# Shaping a minibinder for a Chloroflexota acetyltransferase

Our target is a predicted acetyltransferase from Chloroflexota, or possibly one domain of it.

Here is its sequence: MSTAFILIPAQTDDAPFLLAVYASTRADELALVDWSAEQKQAFTSMQFDAQSRHYAAYYPEAEYFIIQQGGARIGRLIVERKPKTLLLMDIALLPEYRCQGTGTAILRDLMNEACQTHKTVVLHVESFNPARRLYERLGFRAVSENGIYLEMEWRSEEDRDER

And here is our starting minibinder, 91 residues long: MKLSELLKKKLNEEELKKAIAFIEAYLEGFYKESGDPEEKKRKERVKEFAEKLIKERHPRVIKRFLLEVIYNELSPEDIEKLEKIAEEKLK

Structure prediction before any mutation:
């Protein structure tokens, strides 16, 4: 039983895989519509393009990674490293790799990096997203709400005592 | 009504009508033809799906579209303009 993974910087020709990961996160929503597979693919491609344009405009230092496990590409990770914060913009695994501890292992790796570099980990999650429970269990705390998203923050135990 | 507040909700029938009014307002006030071929194709696809969503009324899909394709691409000033147009459509 292994949750070992490797983060590979994404290249331009990885875009079809990154789209496939994105589309997989929308599958439950699109199960509600009576659309052809081609229409669903066109719709998620449009949404992926909108997200990509938004991230390029507002997060120019974002870094994109392919998550690999056992030689297989299993997901994507998007982070923006700033002087005081490590912003987790997105973490997503293909369906067959979810709920096996790999997502938690990746989060703990980021938290360890933040601890070693004296940064906080920050993320934004929709208020009703079930992943919120995982973040809270890992020690993230809600620090603000901007109407649509809950901003959550993790600090190492040493930094937390300063508060 | 503030678009950000609407986006926090699971859309019931009344809120769905408001979400659709926002999509209609976007098509009326912010959709512009472009001379650039790639941008034209992009905008045509957005319009196609916007019209489909207005007709078919799928709350979760409409909410995601409204957030990611409309709200996230507009400045705060443009969101205020969009809100004015949407309010007129609901009168």
């Amino acid at each position: 039983m292994s949750t070992a993974f490797i983060l590979i910087p994404a290249q331009t020709d990885d875009a079809p895989f990154l789209l496939a990961v994105y589309a997989s996160t929308r599958a439950d929503e699109l199960a509600l519509v009576d659309w052809s597979a081609e229409q669903k693919q066109a719709f998620t491609s449009m949404q992926f393009d909108a997200q990509s344009r938004h991230y390029a405009a507002y997060y120019p230092e974002a870094e994109y990674f392919i998550i690999q496990q056992g030689g297989a590409r299993i997901g994507r990770l998007i982070v923006e490293r700033k002087p005081k914060t490590l912003l987790l913009m997105d973490i997503a695994l293909l369906p067959e790799y979810r709920c096996q501890g790999t997502g938690t292992a990746i989060l703990r790796d980021l938290m360890n990096e933040a601890c070693q570099t004296h940064k906080t980990v920050v993320l934004h999650v929709e208020s009703f997203n079930p992943a919120r429970r995982l973040y809270e269990r890992l020690g993230f705390r809600a620090v603000s709400e901007n109407g649509i998203y809950l901003e959550m923050e993790w600090r190492s135990e040493e930094d937390r005592d300063e508060r | 009504m503030k678009l950000s507040e609407l986006l926090k909700k699971k859309l019931n029938e009344e809120e769905l009508k408001k979400a659709i009014a926002f999509i209609e307002a976007y098509l009326e006030g912010f959709y512009k033809e472009s001379g650039d071929p790639e941008e034209k194709k992009r905008k045509e696809r957005v319009k196609e799906f916007a019209e489909k969503l207005i007709k078919e009324r799928h709350p979760r899909v409409i909410k995601r579209f409204l957030l990611e394709v409309i709200y996230n691409e507009l400045s705060p000033e443009d969101i205020e303009k969009l809100e004015k147009i949407a309010e007129e459509k609901l009168k």

The site on the target has a hydrophobic center formed by Leu30, Trp35, Phe43 and Met46. Around it lie a polar cluster of Tyr22, Arg26, Glu29 and Glu126, a helical stretch carrying Asp49, Ala50, Arg53 and His54, and a loop containing Gly147 and Ile148. The binder meets this surface mainly with helices 3 and 4.

Every structure and outcome we discuss comes from computation, and none has been checked by experiment. Each step puts mutations into the current lead, the best design so far, which at first is the starting sequence.

## The loop and the polar contacts

We begin with K8R, E56Y, R64H and E73W, which, compared with the current lead, are predicted to reduce affinity sharply. The binder's Arg64 forms salt bridges with the target's Glu29 and Glu126; histidine hydrogen-bonds to Glu29 but makes neither bridge. Binder position 56 also trades its hydrogen bond to the target's Trp35 for one to the Asp34 backbone. The new Arg8 bonds to the backbone of target Gly147, apparently too little to compensate.

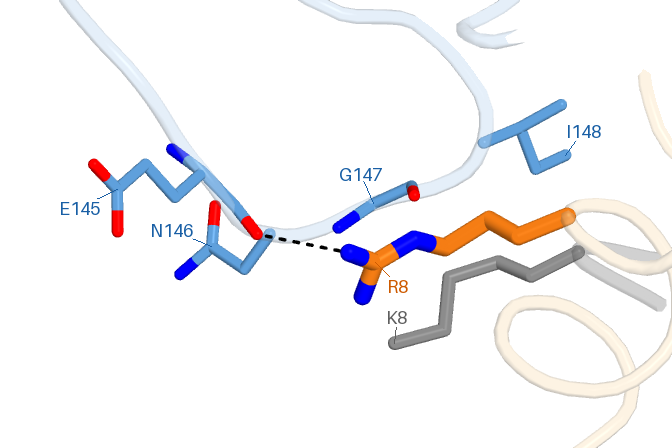
K8R beside target Gly147 and Ile148, with the old side chain in gray, the new one in orange and target residues in blue. In every panel, a dashed line is a polar contact in that particular model; some don't hold up in repeat predictions, and the text doesn't count them.

With K8T and L67A, predicted affinity will probably stay put, so we keep the current lead. The binder's Thr8 only grazes the target loop, while Ala67 still rests against its Ile148. The longer side chains seem dispensable here, perhaps because other binder residues, Leu7 and Lys63, pick up contacts with that loop.

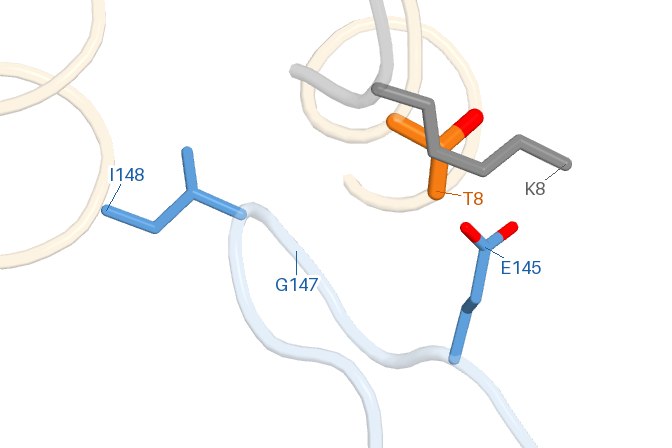
K8T near target Glu145, Gly147 and Ile148.

Next come E39K, R60M, E68W and E73T, which seem strongly unfavorable to modelled binding. The binder's Glu68 normally hydrogen-bonds to the target's Tyr22 and pairs with its Arg26. Tryptophan does neither, lying instead against target Gln51, His54 and Tyr55. The new Thr73, meanwhile, gives up a salt bridge to target Arg53. The added bulk plausibly fails to repay the lost charge pairs.

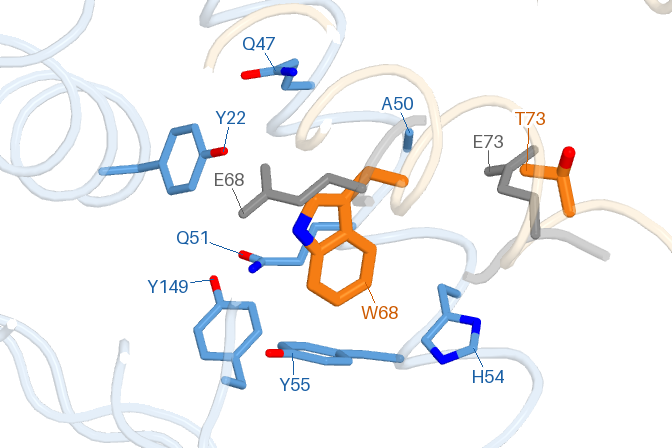
E68W and E73T with target Tyr22, Gln51, His54 and Tyr55.

## The hydrophobic center and its rim

R45E and K52E, set against the current lead, are predicted to reduce affinity. On binder helix 3, Arg45 lies against the target's Met46 and Lys52 against its Trp35. Remember that arginine and lysine have long hydrocarbon stems, useful for covering hydrophobic surface. The shorter glutamates hardly reach these partners, and the binder's Glu56 loses its hydrogen bond to Trp35 as well.

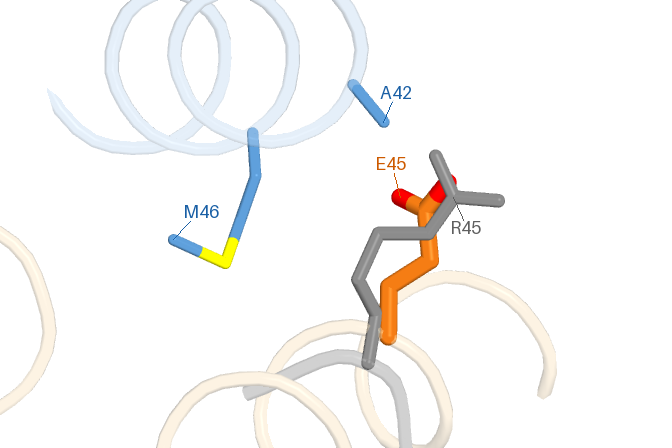
R45E beside target Ala42 and Met46.

If we make R64M, F65L, Y71F and N72Q, all on helix 4, computed affinity will probably fall steeply. The binder's Met64 still fits against the target but cannot form salt bridges. Its Leu65 keeps target Phe43 and loses Met46, and its Gln72 lacks the earlier backbone hydrogen bond to target His54. These mostly look like gentle substitutions, yet both charge pairing and packing suffer, and we cannot divide the cost among them.

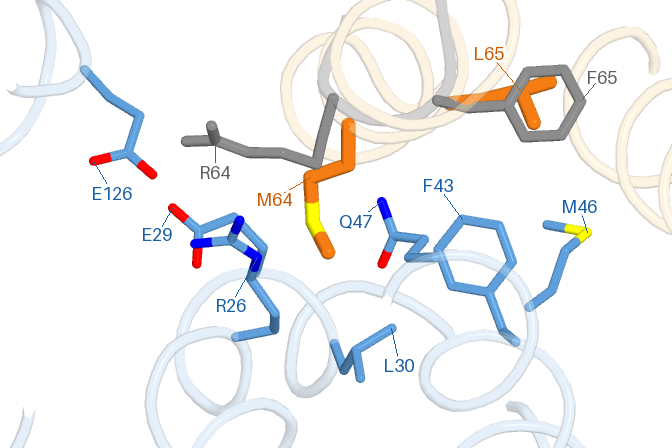
R64M and F65L among target Glu29, Phe43, Met46 and Glu126.

It seems that F49L and E73Y, placed in the current lead, are very unfavorable to predicted binding. The ring of the binder's Phe49 spans the target's Trp35, Ala42, Phe43 and Met46, and leucine falls short of Trp35. The new Tyr73 exchanges the salt bridge with target Arg53 for packing on Ala50, Gln51 and His54. Thinner coverage of the center is a reasonable suspect, though either mutation could contribute.

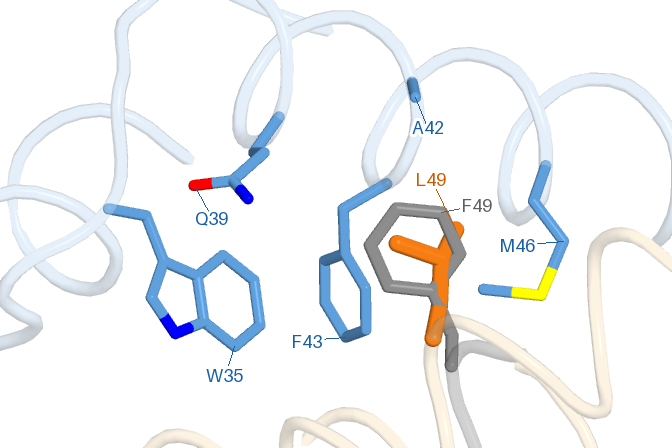
F49L facing target Trp35, Ala42, Phe43 and Met46.

The combination of V46L, F49V, F65Y and L67M is predicted to weaken affinity greatly. Neither Val49 nor Tyr65 of the binder holds on to the target's Met46, and its Arg64 loses the bridge to target Glu126. The new Met67 reaches further, to target Phe128, but that gain at the edge apparently cannot replace the fit of the original phenylalanines.

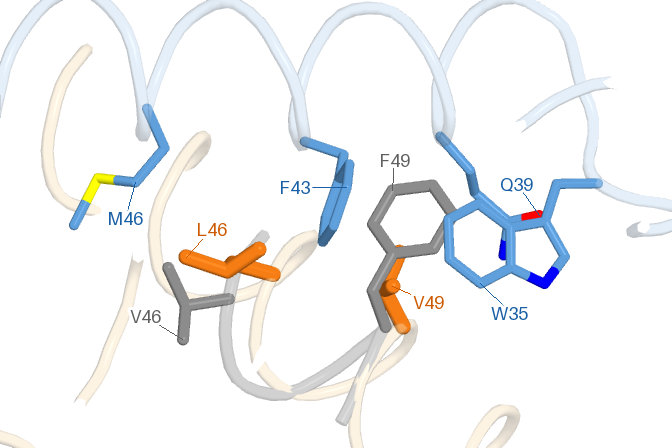
F49V and V46L near target Trp35, Phe43 and Met46, with the old binder laid onto the new pose.

In the event of R42K, F49L, E56M and R64N, we expect affinity to drop a long way. This time the binder has no reliably predicted placement, so there are no new contacts to interpret. We can say only that the mutations alter residues that had engaged the target's Arg53, its hydrophobic center and its polar cluster, all at once.

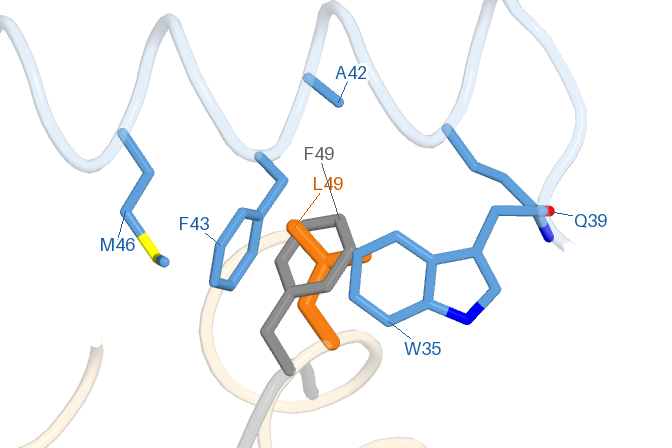
F49L with target Trp35, Gln39, Phe43 and Met46.

## The polar cluster

R45Q, V61A, R64L and E68S appear highly unfavorable to computed binding. The binder's Ala61 no longer reaches the target's Leu30. Its Leu64 packs broadly, and both Leu64 and Ser68 hydrogen-bond to target Gln47, but the salt bridges to Arg26, Glu29 and Glu126 are gone. This suggests that neutral contacts are a poor exchange for complementary charges here.

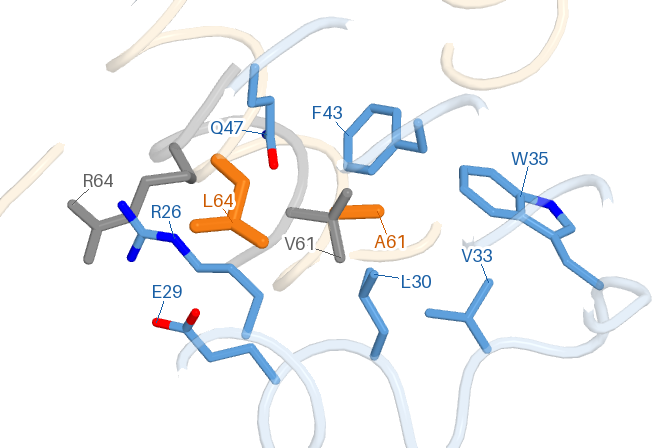
R64L and V61A among target Arg26, Glu29, Leu30 and Phe43.

K8F, E56L, V61N and E68Q, compared with the current lead, are predicted to cut affinity severely. The binder's position on the target is too uncertain for contacts to explain why. On chemistry alone, its Asn61 brings a polar amide to a hydrophobic spot, and its Gln68 lacks the charge that complemented the target's Arg26.

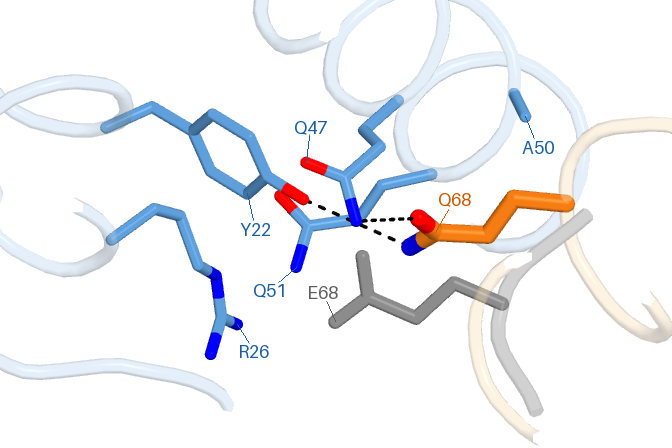
E68Q with target Tyr22, Arg26 and Gln47.

With V46A and E68R, modelled affinity will probably decrease. The binder's Ala46 scarcely reaches the target's Met46. Its Arg68 reverses the charge that faced target Arg26 and settles against Gln47 and Gln51, leaving the links to Tyr22 and Arg26 behind. Either loss could account for the decline.

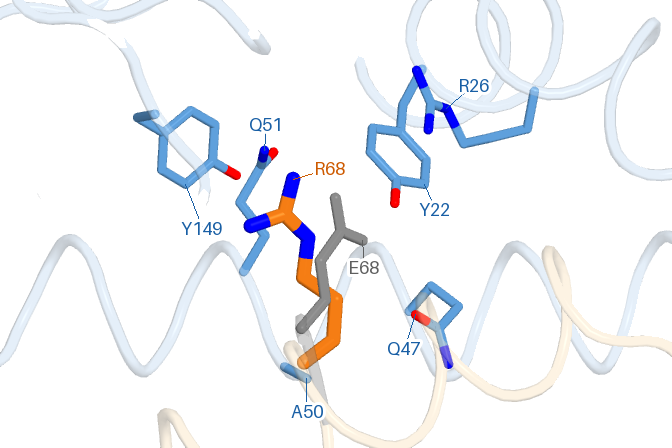
E68R near target Tyr22, Arg26, Gln47 and Gln51.

## Along the target helix from Gln47 to His54

It seems that N72P and E73F are favorable to predicted binding, and this design becomes the current lead. The binder's Pro72 still touches the target's His54, though the backbone hydrogen bond goes. Its Phe73 gives up the salt bridge with target Arg53 and lies across Ala50, Arg53 and His54, while binder Val69 gains contact with target Gln47. Arginine and histidine both offer flat surfaces that can suit an aromatic ring. Tryptophan and tyrosine at binder position 73 appeared in much poorer designs, but alongside other mutations, so we cannot isolate the ring's contribution.

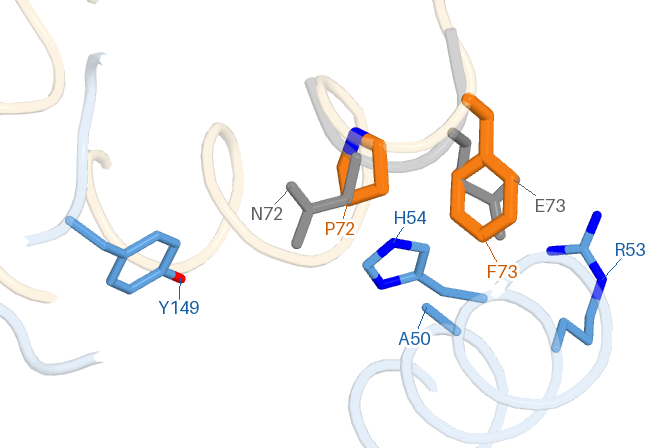
E73F and N72P beside target Ala50, Arg53 and His54.

R42F and F73S, compared with this new lead, are predicted to preserve affinity, and we do not carry them forward. The binder's Ser73 makes no lasting contact, but its Phe42 covers the target's Asp49, Ala50 and Arg53. It also removes a positive charge that sat close to Arg53. One reading is that a ring gained on helix 3 offsets a ring lost from helix 4.

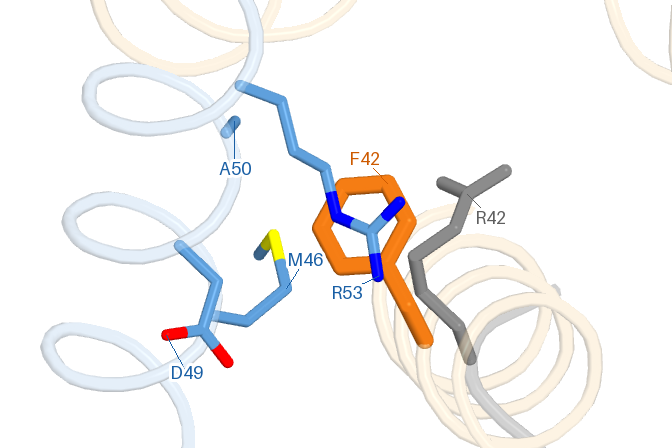
R42F facing target Asp49, Ala50 and Arg53.

If we introduce K52F and E68A, predicted affinity will probably go down. The binder's Phe52 rests on the target's Trp35, as lysine did. Its Ala68 touches target Gln47 but can bond with neither Tyr22 nor Arg26. Once again, removing that glutamate accompanies a poorer result.

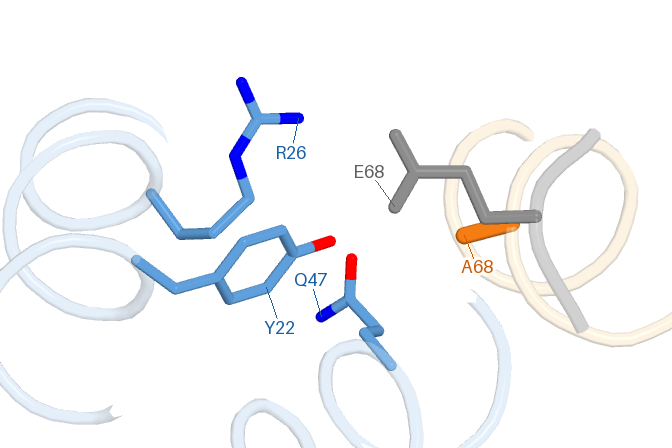
E68A near target Tyr22, Arg26 and Gln47.

## The edges of the site

R42F, H58Q, R60E and L67I appear favorable to modelled binding, and all four join the current lead. The binder's Phe42 again replaces a like-charge encounter with packing on the target's Asp49, Ala50 and Arg53, this time with binder Phe73 still present. The new Gln58 touches target Leu32 and Val33, Glu60 touches Leu32, and Ile67 stays on Ile148. There are costs: binder Phe49 parts from target Trp35, and binder Arg64 loses its bridge to target Glu29. Having both rings around Arg53 may outweigh these, although the other mutations could share the credit.

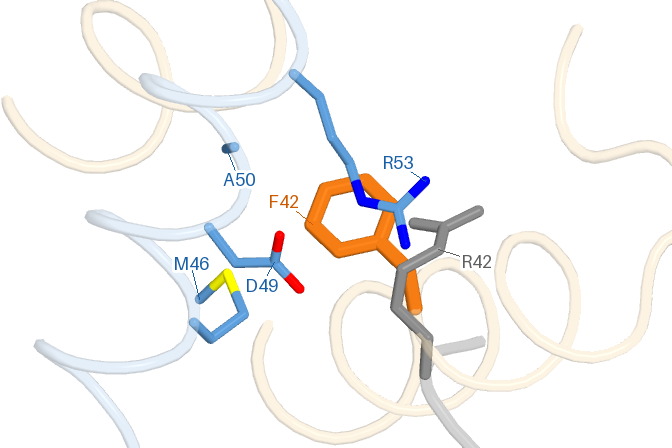
R42F with target Met46, Asp49, Ala50 and Arg53.

L7P and V46S, compared with the current lead, are predicted to reduce affinity drastically. The binder's Leu7 sits against the target's Ile148, whereas proline only brushes Phe128 and Gly147 and may distort helix 1. The small, polar Ser46 all but loses target Met46. Both mutations remove hydrophobic packing, which is a likely cause.

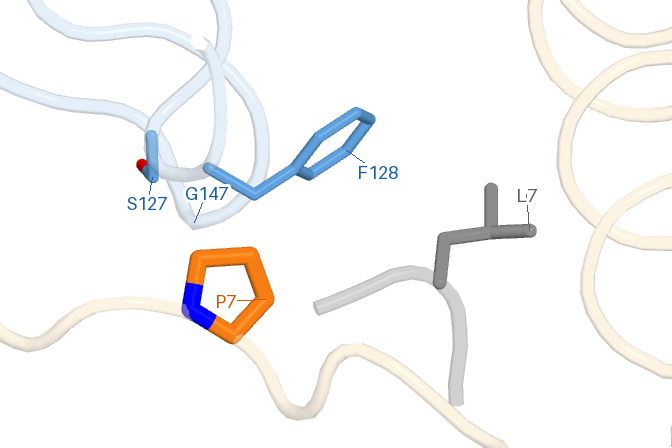
L7P near target Ser127, Phe128 and Gly147, with the old binder laid onto the new pose.

## What this target wants

The best design overall carries N72P and E73F from one step, and R42F, H58Q, R60E and L67I from another. It is predicted to bind better than the start, with a confidently modelled interface.

Here is its sequence: MKLSELLKKKLNEEELKKAIAFIEAYLEGFYKESGDPEEKKFKERVKEFAEKLIKERQPEVIKRFLIEVIYPFLSPEDIEKLEKIAEEKLK

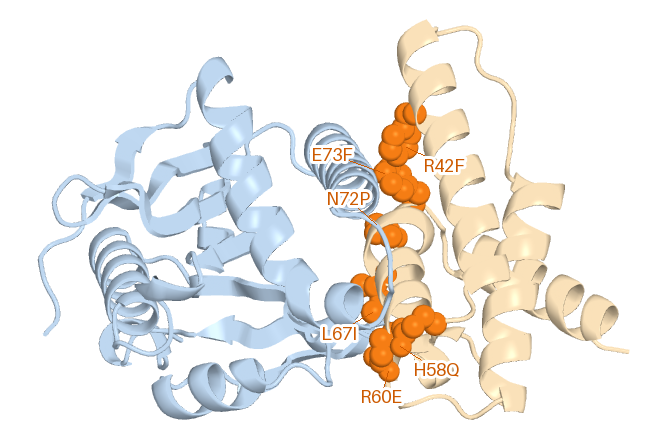
The whole final complex, with the target in pale blue, the binder in pale orange and side chains that differ from the start as orange spheres.

So what do the predictions favor? Because mutations always came in groups, our answers are inferences. At the center, they favor hydrophobic binder residues over the target's Leu30, Trp35, Phe43 and Met46: phenylalanines at 49 and 65, supported by Val46, Leu53 and Val61. Next to that, they favor matched polar partners, with binder Glu68 facing target Tyr22 and Arg26, binder Arg64 facing target Glu126, and binder Glu56 bonding to target Trp35.

Around the target's Arg53 and His54, they favor phenylalanines at binder positions 42 and 73, with proline accepted at 72. Against the target's Ile148, they favor keeping binder Leu7, while positions 8 and 67 seem more forgiving.

The changes to avoid, by these predictions, are shrinking the binder's central hydrophobic side chains or making them polar, removing the charges at 64 and 68, putting glutamates at 45 and 52, and placing proline at 7.